Reshaping a minibinder against a bacterial lysozyme

The target is a bacterial lysozyme with the sequence: MIKTFLAALSLWNAPAAPCDGDCKVTPAGIALIKHFEGYSPYPYRDAAGHWTIGYGHLMQKGGAYDEPLVGEAAQKLLEQDVASHARQADRLVRVPLWPLQFDAVASWTFNLGPGALQNSTMLKRINAGAHAEVPVQMKRWNKAGGRVLPGLVRRREAEAGFYQKARP

The starting minibinder is: MTVREQLEAMSDAELLFFIARLSDSYPGPASDRLFNTFLGFVLGKLKPSEVTEIALKVIAEEER

Predicted complex (target, then binder):
Amino acid sequence: MIKTFLAALSLWNAPAAPCDGDCKVTPAGIALIKHFEGYSPYPYRDAAGHWTIGYGHLMQKGGAYDEPLVGEAAQKLLEQDVASHARQADRLVRVPLWPLQFDAVASWTFNLGPGALQNSTMLKRINAGAHAEVPVQMKRWNKAGGRVLPGLVRRREAEAGFYQKARP
Amino acid sequence: MTVREQLEAMSDAELLFFIARLSDSYPGPASDRLFNTFLGFVLGKLKPSEVTEIALKVIAEEER
Repeated sequence: MIKTFLAALSLWNAPAAPCDGDCKVTPAGIALIKHFEGYSPYPYRDAAGHWTIGYGHLMQKGGAYDEPLVGEAAQKLLEQDVASHARQADRLVRVPLWPLQFDAVASWTFNLGPGALQNSTMLKRINAGAHAEVPVQMKRWNKAGGRVLPGLVRRREAEAGFYQKARP
Repeated sequence: MTVREQLEAMSDAELLFFIARLSDSYPGPASDRLFNTFLGFVLGKLKPSEVTEIALKVIAEEER
């Protein structure tokens, strides 16, 4: 298994340059999102009371889920949702980002929504090239329902770490 | 080239992608240990050498 795994990784090139427009989330960013969104094969209510399934997917009204959402189907739905949020984040970011920086922004946007990104001081600092200030701004967004949540604190710290670690 | 030698030759970014992918490749407790290693690396709490040692230990245990 490990030799095949390493051979497959040789086909995967580590990002070597910032992206500027058309940025994509890396496998590390997908892993980050999957971890913090958690997974349910069955519908459940999220902390805000929304019907949710899979890796944080907001269910459409009237949708029927007679079968558990598992395996490749759950993965594909996650990738579609991530790509949608990433496109919205990419439109709002007007400066080049290292791929791990974009992963951090995309994970943050996946969790909080593109409206939050659009209105954030974080985005203003990004677009001013003030990258050193961005981790602090990411970490300010740790509340749900007016309360600081330990899970959101941990998530923001991981996202901030992604943003900082991508710097040479 | 050994697995150790391959990991030790990786840049920080390559190692981060490797550990993220590896955590998704094993079930249950091994996956959890590797994800915590990944986060420790991201947060600057683990050096690359420490990530490599944990990864090698988990690989050895899972490949028995």

All structures and binding effects here are computed predictions, not experimental findings.

The first step changes F to L at position 35 and F to I at position 41, and the pair is computed to be unfavorable. In the starting design, these third-helix rings rest on target H35 and K165. The variant cannot be placed reliably on the target, so its contacts offer no explanation, and both mutations are dropped.

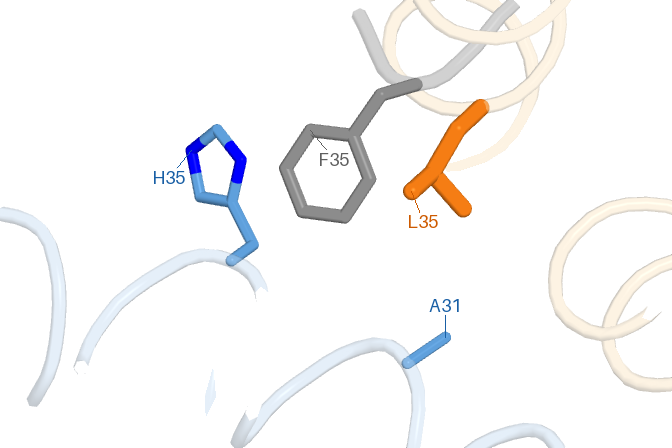
F to L at position 35, laid onto the earlier pose near target A31 and H35, with the old side chain gray, the new one orange and target residues blue. These views use one predicted model apiece and draw its polar contacts as dashes; some don't hold up in repeat predictions, and the text doesn't count them.

Changing F to M at position 41 leaves predicted binding about the same. Methionine makes no consistent contact where the ring met target K165, which suggests that this contact contributes little. The starting design remains the running best.

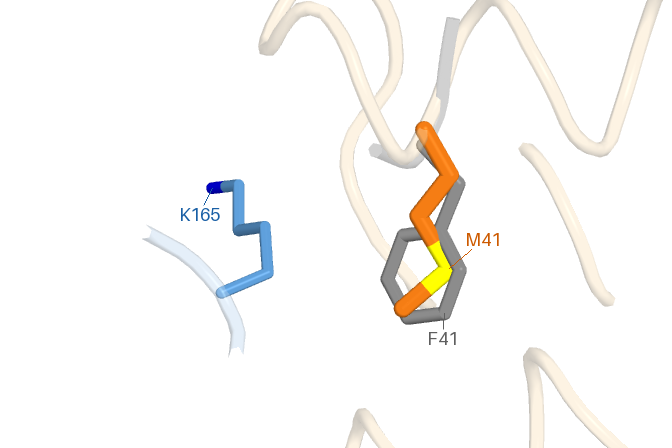
F to M at position 41, beside target K165.

R to N at position 21, in the second helix, is also computed to be roughly neutral. The long arginine lies against target F5 and P27, whereas the short asparagine finds no lasting partner. Binder D24 loses its salt bridge to target K34, while binder E14 gains target W12, perhaps in compensation. Arginine stays.

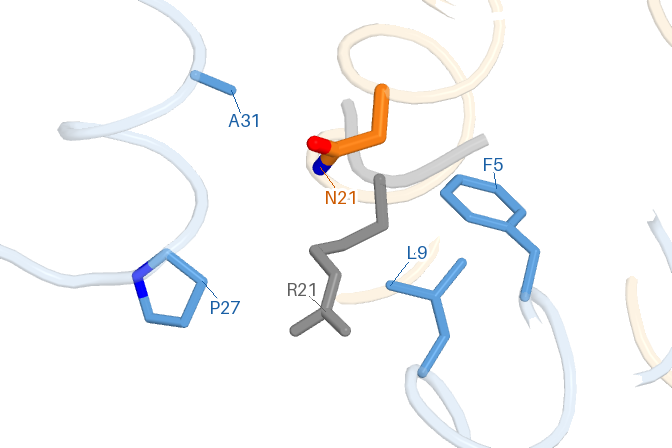
R to N at position 21, near target F5, L9, P27 and A31.

The next step combines E to Q at position 14 with I to Y at position 59, giving a better predicted binder. Residue 14 moves from target A14 to W12. In the fourth helix, isoleucine touches target I2, while the broader tyrosine covers F5 and L6. Binder V3 and M10 also gain target L9 and W12. Fuller coverage of this hydrophobic N-terminal segment may explain the gain, though neither mutation is tested alone. Both enter the running best.

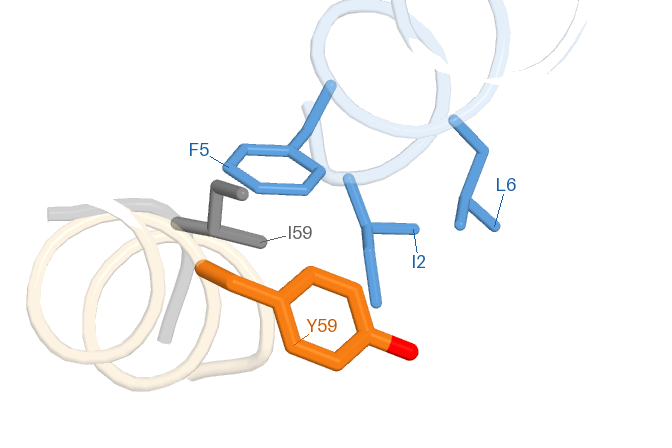
I to Y at position 59, with the old binder laid onto the new pose, by target I2, F5 and L6.

With A to W at position 20 and L to N at position 39, the design is far inferior by the score. Binder A20 sits against target A28, and binder L39 against target F36, but the variant has no dependable pose. Tryptophan may crowd a tight spot, or asparagine may suit an aromatic neighbor poorly. Neither is kept.

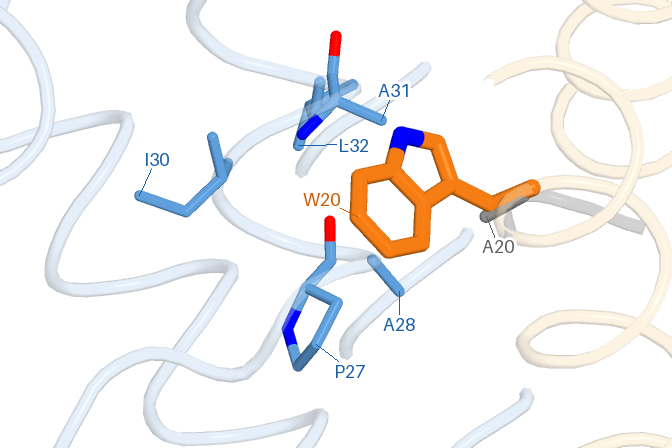
A to W at position 20, laid onto the earlier pose, near target P27, A28 and A31.

F to Q at position 18 is computed to be favorable. The second-helix phenylalanine touches target F5, A8 and L9, and glutamine retains only L9. Elsewhere, binder V3, A20 and R21 pick up target L6, F162 and P27, though other contacts vanish. The local packing does not explain the gain, but Q18 joins the running best.

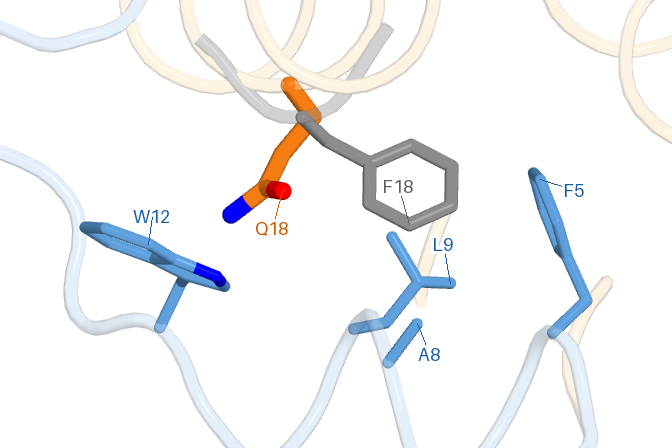
F to Q at position 18, among target F5, A8, L9 and W12.

After R to E at position 21, the design is predicted to bind much more weakly. Here arginine hydrogen-bonds to the backbone of target A8 and lies against W12 and P27. Glutamate cannot donate that bond and instead forms a salt bridge with target K3, as the binder shifts and its F17 leaves target L100. Since asparagine was tolerated earlier, the negative charge may matter more than the missing arginine. The mutation is discarded.

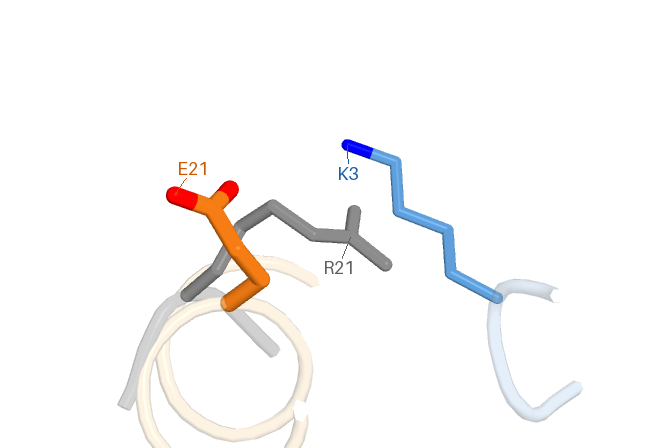
R to E at position 21, with the old binder laid onto the new pose, by target K3.

V to N at position 3, together with L to I at position 16, yields a poorer predicted binder. In the first helix, residue 3 still meets target F5 and L6. Residue 16 keeps target L100 and F162 and adds K165. A polar amide against two hydrophobic side chains is a plausible cost, but the effects are not separated. The running best is unchanged.

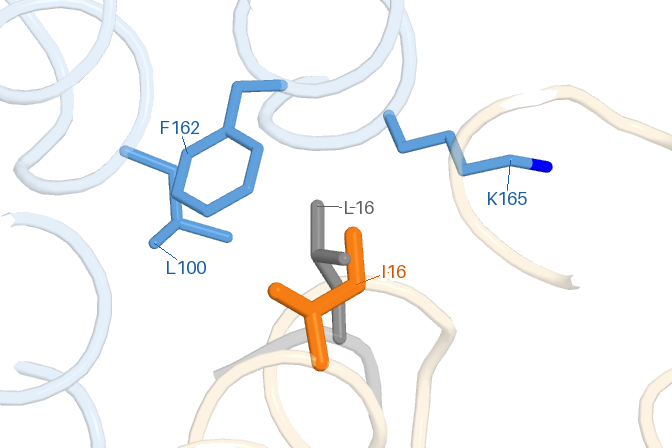
L to I at position 16, beside target L100, F162 and K165.

The step from A to T at position 13 and D to K at position 24 is computed to be strongly unfavorable. At opposite ends of the second helix, A13 nestles against target A166 and D24 forms a salt bridge with target K34. The variant's placement is uncertain, so crowding by threonine and repulsion between lysines are only possibilities. Both mutations are set aside.

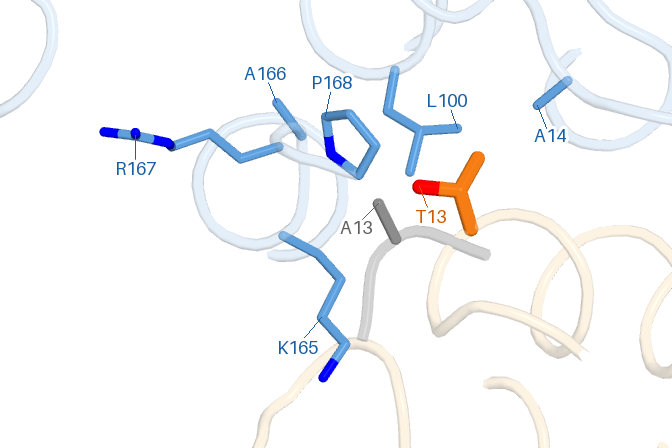
A to T at position 13, near target L100, K165, A166 and P168.

Pairing T to I at position 2 with L to E at position 43 is inferior by the score. Residue 2 only grazes target L6 in either form. In the third helix, leucine lies along target E157, while glutamate scarcely reaches it. Repulsion between the two carboxylates is a likely contributor, and the pair is not retained.

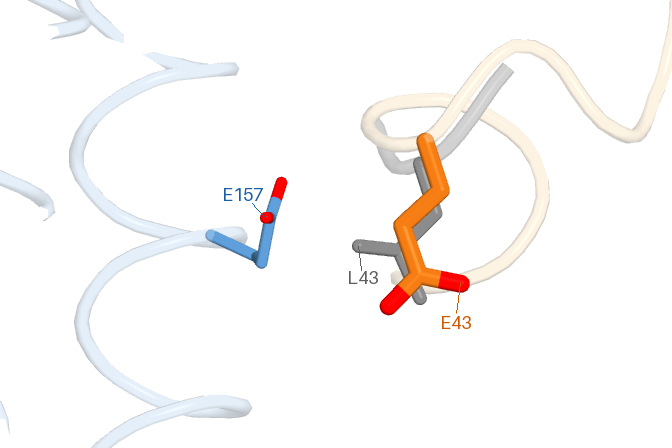
L to E at position 43, beside target E157.

L to I at position 16 now comes with F to V at position 17, and the design is predicted to bind more tightly. The phenylalanine spans target W12, T26, P27, A28 and L100, whereas valine just brushes A28 and L100. The binder shifts: I16 and D12 reach target K165, and binder A13 forms a backbone-to-backbone hydrogen bond with it. Removing the bulky ring may let the second helix settle toward the target's C-terminal end, although the credit belongs to the pair. This becomes the running best.

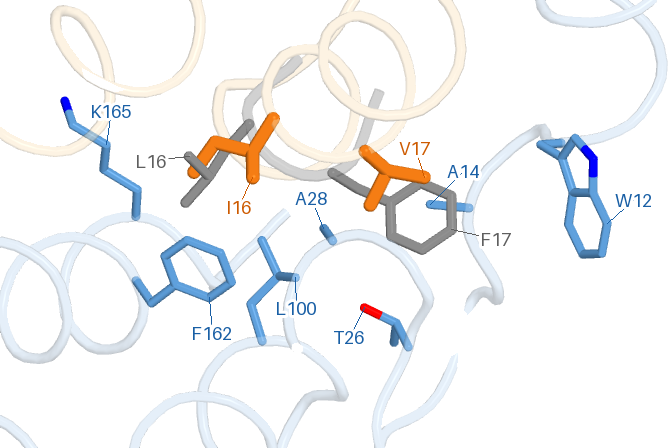
F to V at position 17 and L to I at position 16, with target W12, A28, L100, F162 and K165.

Q to F at position 18 restores the original residue and is superior by the score. Glutamine touches only target L9, while the ring again covers F5, A8 and L9. Binder Q6 and A9 also close onto target W12, with Q6 adding a hydrogen bond. The opposite mutation was favored earlier, so the preference here seems to depend on the neighboring residues and the shifted pose. F18 is carried forward.

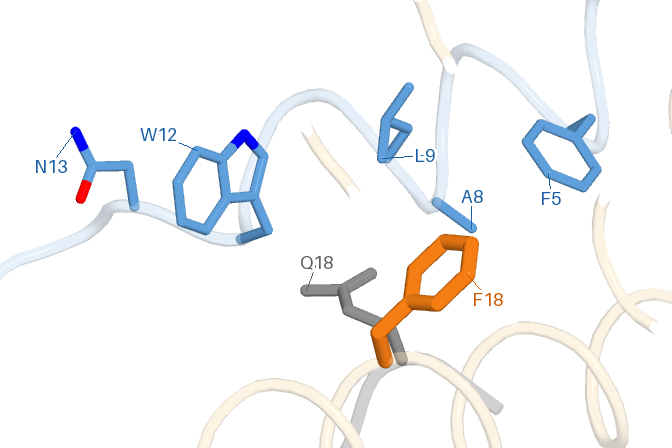
Q to F at position 18, among target F5, A8, L9 and W12.

M to W at position 10 makes a much poorer predicted binder. This loop residue keeps target W12 and adds L9, but binder Q6 and A9 lose their hold on W12, hydrogen bond included. The rigid indole probably disrupts an arrangement that flexible methionine accommodates, and M10 stays.

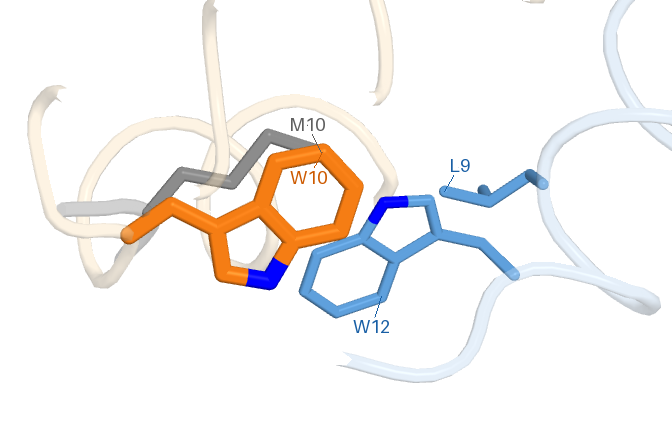
M to W at position 10, beside target L9 and W12.

With L to F at position 22 and V to D at position 42, predicted binding is far weaker. Residue 22 keeps target F5 and adds I2. Valine in the third helix fits against target A158, G161 and F162, but aspartate makes no lasting contact, and the binder moves. A charge probably suits that nonpolar patch badly, though position 22 may share the blame. Both mutations are dropped.

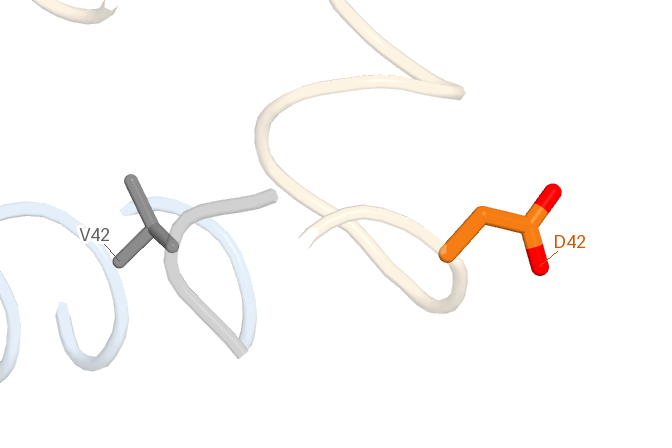
V to D at position 42, with the old binder laid onto the new pose and no target residue near enough to draw.

L to Q at position 43 is about level by the score. Glutamine preserves the contacts with target E157 and A158 and hydrogen-bonds to the backbone of R154, while binder E62 loses its bond to the backbone of target F5. The site evidently tolerates a neutral polar side chain, but the running best keeps leucine.

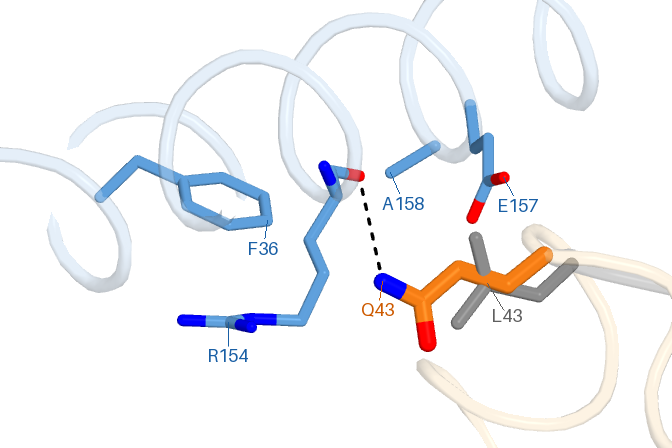
L to Q at position 43, near target F36, R154, E157 and A158.

R to F at position 21, combined with E to Q at position 62, is computed to be highly unfavorable. Phenylalanine still touches target A8 but lacks arginine's backbone hydrogen bond and its contact with L11. In the fourth helix, E62 hydrogen-bonds to the backbone of target T4 and F5, where a carboxylate could cap the start of the helix; glutamine has no regular partner. Binder Q6 and A9 also release target W12. Either mutation could be responsible, and neither is kept.

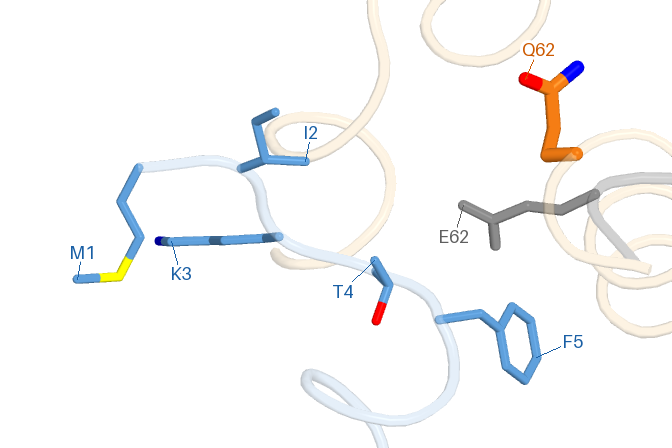
E to Q at position 62, by target residues M1 through F5.

Shortening L to A at position 39 gives a far poorer predicted binder. Both side chains touch target H35, while binder F38 gains target A31 and L32 and binder Q6 loses packing against target W12. These contacts do not fully explain the drop; leucine may fill space that supports the third helix. It is retained.

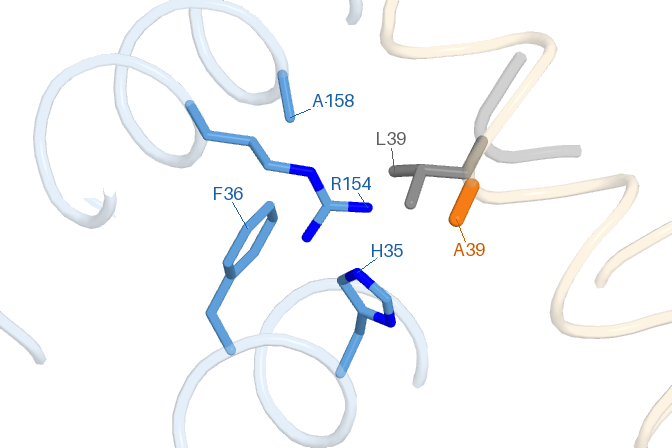
L to A at position 39, near target H35, F36, R154 and A158.

The best design overall carries Q14, I16, V17 and Y59, with F18 restored. It is far superior to the start by the score, and its interface is predicted with confidence: MTVREQLEAMSDAQLIVFIARLSDSYPGPASDRLFNTFLGFVLGKLKPSEVTEIALKVYAEEER

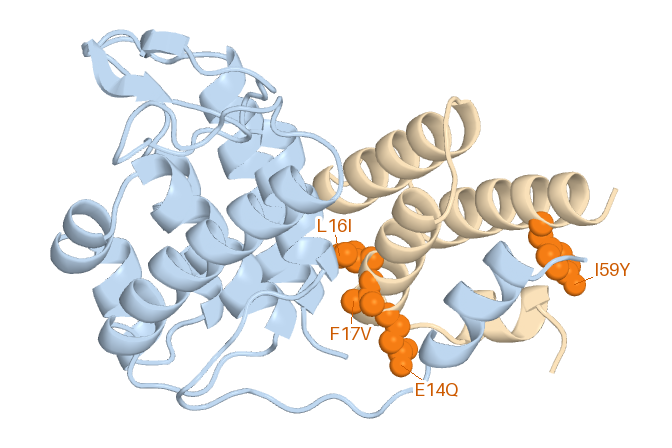
The final complex, with the target pale blue, the binder pale orange and side chains that differ from the start as orange spheres.

The predictions favor hydrophobic coverage of the target's N-terminal helix, with binder V3, F18, L22 and Y59 gathered around target F5. Binder Q6, A9, M10 and Q14 surround target W12, and binder R21 and E62 supply hydrogen bonds to the target backbone. On the target's C-terminal helix, they favor small A13 beside K165 and A166, with nonpolar I16 and V42 against F162. Leucine at binder position 39, facing target H35, has the most direct support, while positions 41 and 43 tolerate methionine and glutamine.

The predictions disfavor tryptophan at binder position 10, glutamate at 21 and alanine at 39. Paired mutations also suggest avoiding added bulk at 13, 17 and 20, a polar residue at 3, lysine at 24, acids at 42 and 43, and loss of the acid at 62. Position 18 shows that a preference is worth retesting once the pose changes.